User: The surface this minibinder covers is a set of strands and adjoining loops on an RHS repeat protein from Pseudomonadota.

Target: THRYHYDSQHRLVHYTRTQYEEPLVESRYLYDPLGRRVAKRVWRRERDLTGWMSLSRKPQVTWYGWDGDRLTTIQNDRSRIQTISQPGSFT

Starting binder: SRRRVRRIKRQLIRALYDALREIRRMPGVSKSDVRRLRREIREAARAIRRAKSRREILRLMMSSPAFNEIEDYMLGSKEGKRMLASFVRILAQ

How should I read each step?

Expert: Each step mutates the template, the best design so far, and is compared with it. The structures are computed, and each mutation's effect is inferred from how a prediction rates the interface, not measured.

User: What happens with P65I, E71L and V88N?

Expert: Computed binding goes down sharply, and no reliable pose emerges. In the template, Pro65 rests on target Tyr4, Glu71 pairs with target Lys40 and Tyr64, and Val88 sits against target Ile74 and Ile81. Losing a charge or putting an amide on a greasy patch could each be costly.

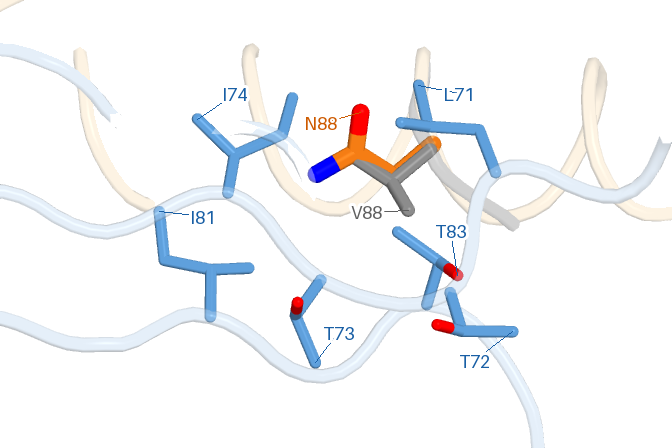
V88N near target Ile74 and Ile81, with the old side chain gray, the new one orange and target residues blue. Only one of the repeated predictions is pictured each time, with dashes for its possible hydrogen bonds; the text counts only contacts that most of the models share.

User: And L58I with E71W?

Expert: The pair scores far below the template, with no dependable placement. Leu58 originally lies on target Trp66. Isoleucine keeps its hydrophobic character, whereas bulky tryptophan cannot reproduce Glu71's salt bridge to target Lys40.

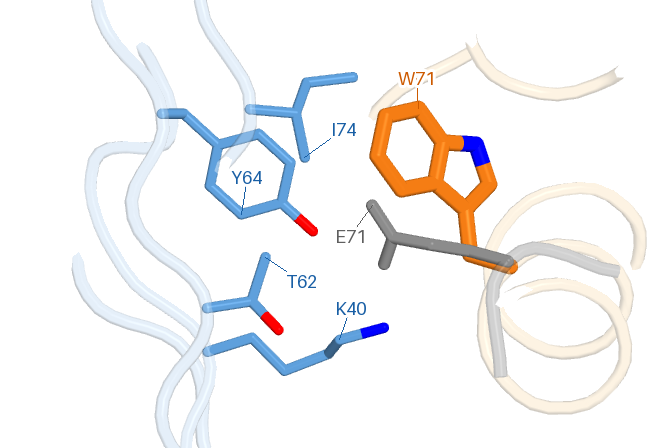
E71W beside target Lys40 and Tyr64.

User: What about R54F, E71A and A92T?

Expert: Predicted binding is greatly reduced, and the pose is uncertain. The side chains that form salt bridges to target Asp69 and Lys40 are both removed. Threonine also adds a branch where Ala92 meets target Arg70 and Thr83.

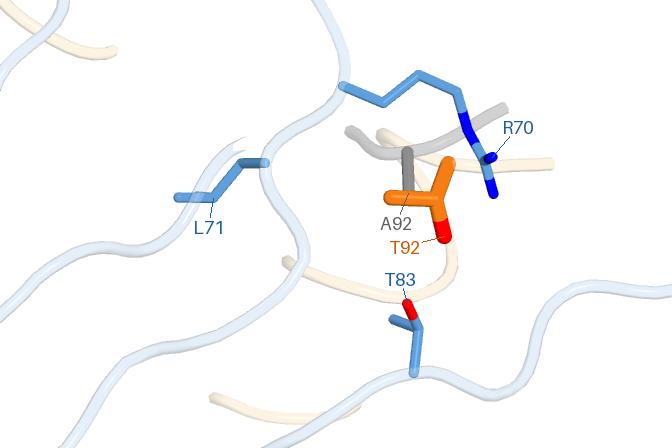
A92T near target Arg70 and Thr83.

User: How do R36A, S63D and F67L fare?

Expert: They score below the template. Ala36 gives up arginine's hydrogen bonds to target His2 and Tyr4, and Leu67 loses a faint contact with target Ile74. Asp63 gains a salt bridge to target Arg37, but binder Asn68 loses its bond to that residue.

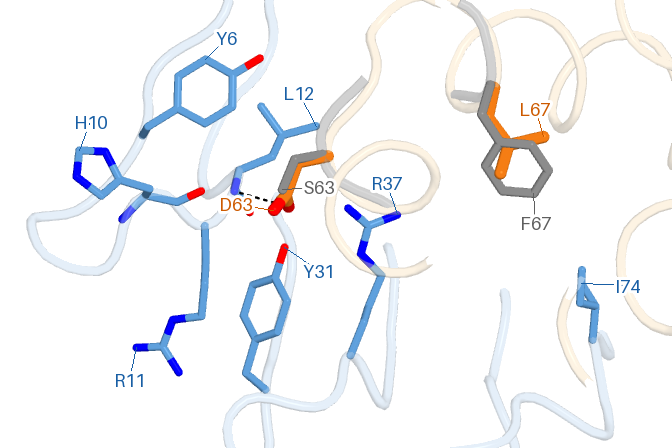
S63D and F67L with target Leu12, Arg37 and Ile74.

User: And R36M with P65M?

Expert: Computed binding goes down steeply. Met36 still touches target His2 but lacks arginine's hydrogen bonds. Met65 reaches target Tyr15 as well as Tyr4, while binder Ser63 loses its backbone bond to target Tyr6. Proline may help shape this junction between helices.

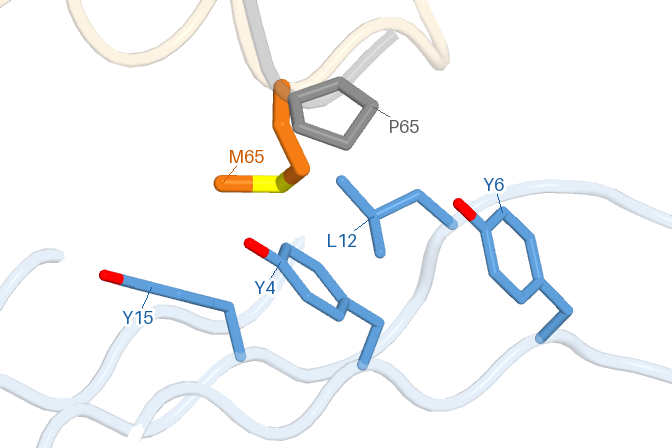
P65M among target Tyr4, Tyr6 and Tyr15.

User: What comes of D33Y, S63N and E71N?

Expert: Predicted binding is much reduced. Tyr33 trades a salt bridge with target Arg17 for contact with His2. Asn71 holds target Tyr64 but loses the salt bridge to Lys40. Asn63 engages target Arg11 and the Leu12 backbone, though the lost charges could mask any benefit.

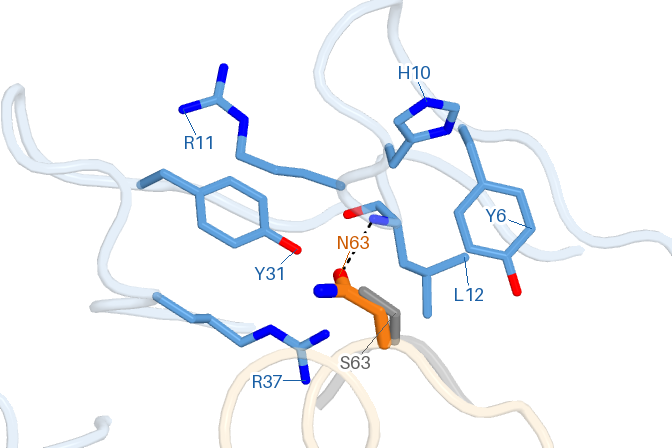
S63N beside target His10, Arg11 and Leu12.

User: What do R54E, P65V and L75Y do?

Expert: This variant scores below the template. Glu54 loses arginine's hold on target Asp69, as expected for like charges. Val65 stays on target Tyr4, and Tyr75 reaches further than leucine, meeting target Gln60, Asn76, Asp77 and Arg78 without offsetting the losses.

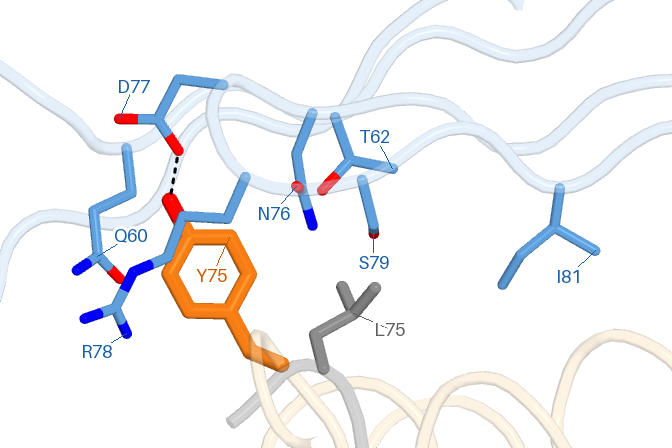
L75Y near target Gln60, Asn76, Asp77 and Arg78.

User: And R54K, L58F and V88A?

Expert: Computed binding goes down, and the binder shifts. Lys54 makes no lasting contact despite keeping its charge, and Phe58 lies on target Asp69 instead of Trp66. Ala88 seems too small to cover target Ile74 and Ile81 as valine does.

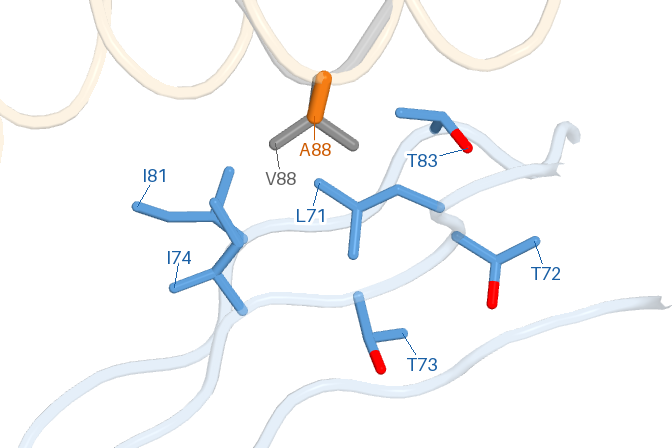
V88A near target Leu71, Ile74, Ile81 and Thr83.

User: How about M62Q with S63N?

Expert: Predicted binding is improved, and this becomes the template. Gln62 leaves target Tyr64 for Tyr31 and hydrogen-bonds to the backbone of Gly35 and Arg37. Asn63 keeps serine's bonds to target Tyr6 and His10, adding contact with Arg11 and a bond to the Leu12 backbone. Amides suit exposed backbone because they both donate and accept hydrogen bonds.

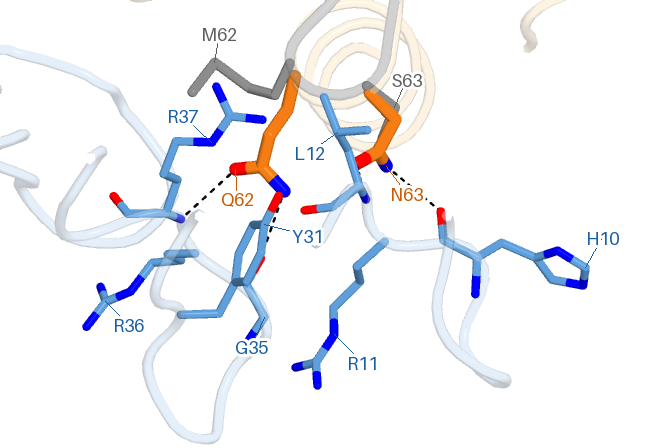
M62Q and S63N with target Arg11, Leu12, Tyr31, Gly35 and Arg37.

User: What follows from P65L and A92E?

Expert: They score far below the new template. Glu92 gains a salt bridge with target Arg70, and Leu65 still meets target Tyr4. However, binder Asn63 loses target Tyr6 and Arg11, perhaps because replacing proline disturbs the nearby backbone.

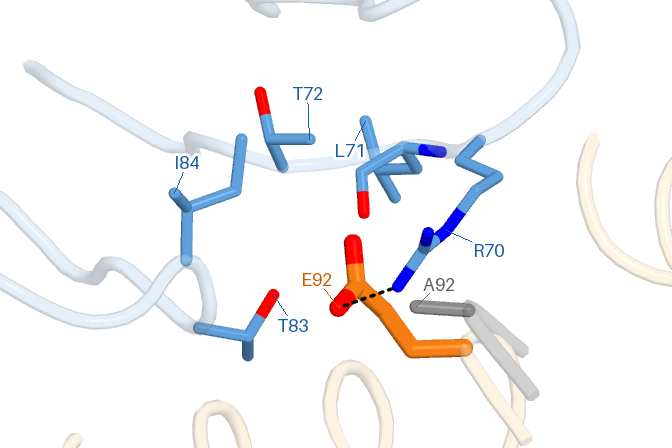
A92E beside target Arg70 and Thr83.

User: And R36Q with P65I?

Expert: Computed binding goes down a long way. The shorter Gln36 only grazes target His2, losing arginine's hydrogen bond. Ile65 still contacts target Tyr4, so any cost there isn't evident from its contacts.

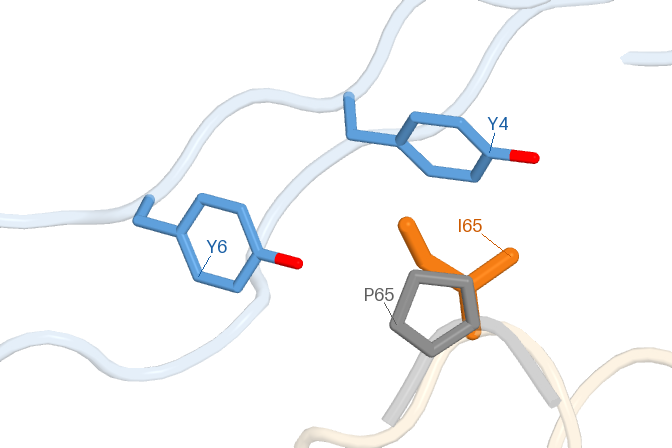
P65I beside target Tyr4 and Tyr6.

User: What about L58F, E71Q and A85G?

Expert: Predicted binding is strongly reduced. Phe58 gains contact with target Trp66. Gln71 hydrogen-bonds to target Lys40 and Tyr64 but forms no salt bridge, suggesting that the charge matters. Gly85, like alanine, only brushes the target and may also loosen its helix.

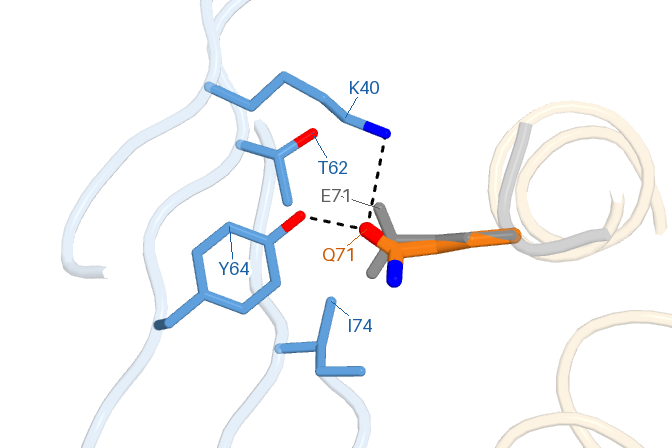
E71Q with target Lys40 and Tyr64.

User: How do L58F, N63P and N68G turn out?

Expert: The variant scores far below the template and has no trustworthy pose. Proline cannot supply Asn63's hydrogen bonds to the target's His10 and Leu12 backbone, and glycine removes Asn68's bond to target Arg37. Phenylalanine's share in the result is unclear.

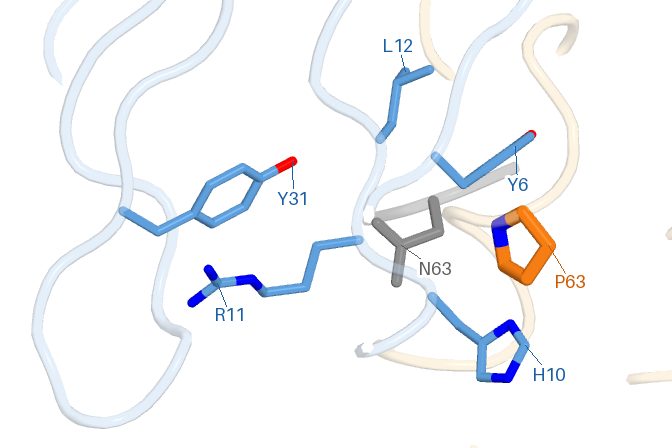
N63P laid onto the template's pose, near target Tyr6, His10, Arg11 and Leu12.

User: And L58S, E69H and A92S?

Expert: Computed binding goes up, and all three carry forward. Where leucine only skims target Asp69, Ser58 bonds to its backbone and touches Trp66. His69 keeps glutamate's hydrogen bond to target Tyr4, packs against that ring and bonds to Tyr15. Ser92 retains the backbone bond to target Arg70 and meets Thr83. The gain comes despite binder Arg54 losing its salt bridge, and no single mutation can be credited.

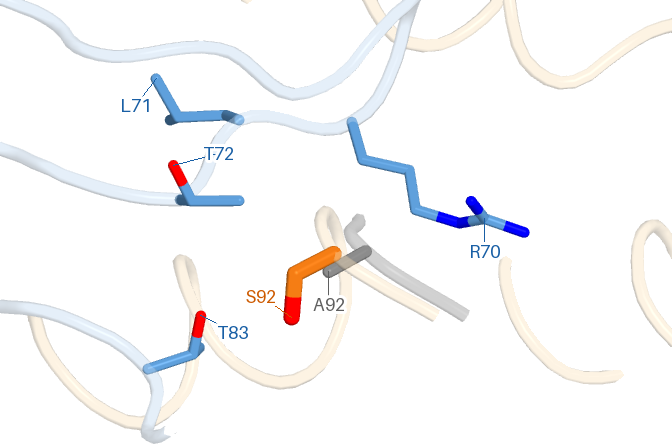
A92S near target Arg70 and Thr83.

User: What happens with A44L, Q62M and K81L?

Expert: The set scores above the template and replaces it. The restored Met62 gives up glutamine's side-chain hydrogen bonds but lies against target Arg37, Tyr64 and Trp66, a plausible home for a flexible hydrophobic chain. Leu81 touches target Ser79 as lysine does, and residue 44 makes no stable contact either way, so contacts don't explain their roles.

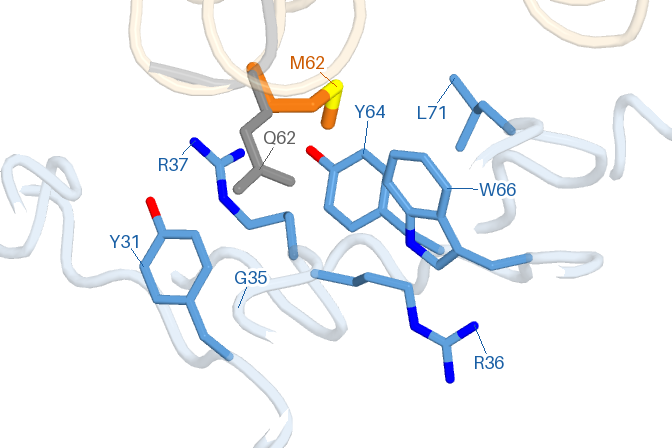
Q62M among target Arg37, Tyr64 and Trp66.

User: And S58Y, P65D and H69E?

Expert: Predicted binding is heavily reduced, with no credible pose, so the template stays. Tyrosine may crowd Ser58's place beside target Trp66 and Asp69. The other mutations put negative charges where Pro65 and His69 meet target Tyr4 and Tyr15.

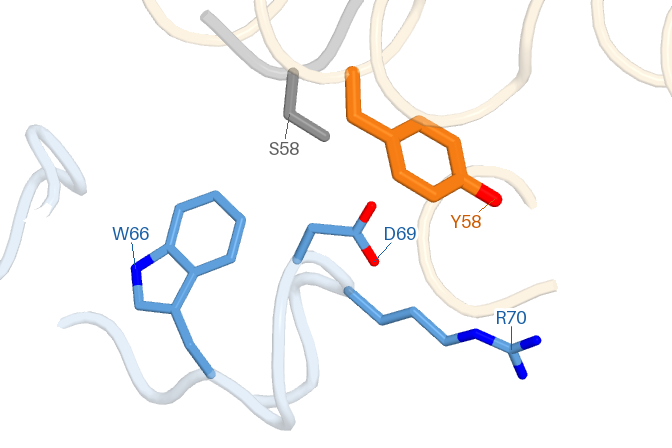
S58Y near target Trp66, Asp69 and Arg70.

User: Which design is best overall, and what does this target want?

Expert: It is the template carrying A44L, L58S, S63N, E69H, K81L and A92S, which scores far above the start and has a confidently predicted interface.

Final binder: SRRRVRRIKRQLIRALYDALREIRRMPGVSKSDVRRLRREIRELARAIRRAKSRREISRLMMNSPAFNHIEDYMLGSKEGLRMLASFVRILSQ

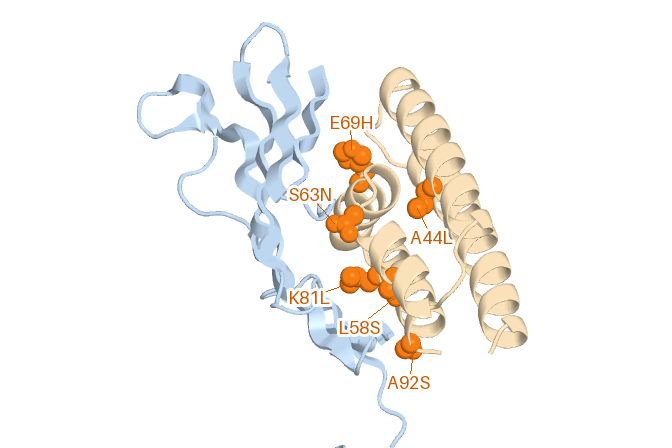
The final complex, with the target pale blue, the binder pale orange and side chains that differ from the start as orange spheres.

The predictions favor charged partners for the target's charges: binder Glu71 and Asp72 at Lys40, Asp33 at Arg17, and Arg54 at Asp69. They favor polar contacts from binder Arg36 to target His2, Asn63 to the Leu12 backbone, Asn68 to Arg37, and His69 to Tyr4. Hydrophobic coverage comes from binder Met62 on target Tyr64 and Trp66, Pro65 on Tyr4, and Leu84 and Val88 on Ile74 and Ile81. Small serines are accommodated at binder positions 58 and 92.

The predictions argue against replacing binder Glu71, Pro65, Arg36, Arg54 or Val88, and against aromatic bulk at position 58. Every variant that does so scores below its template, although each carries other mutations, so these preferences remain inferences.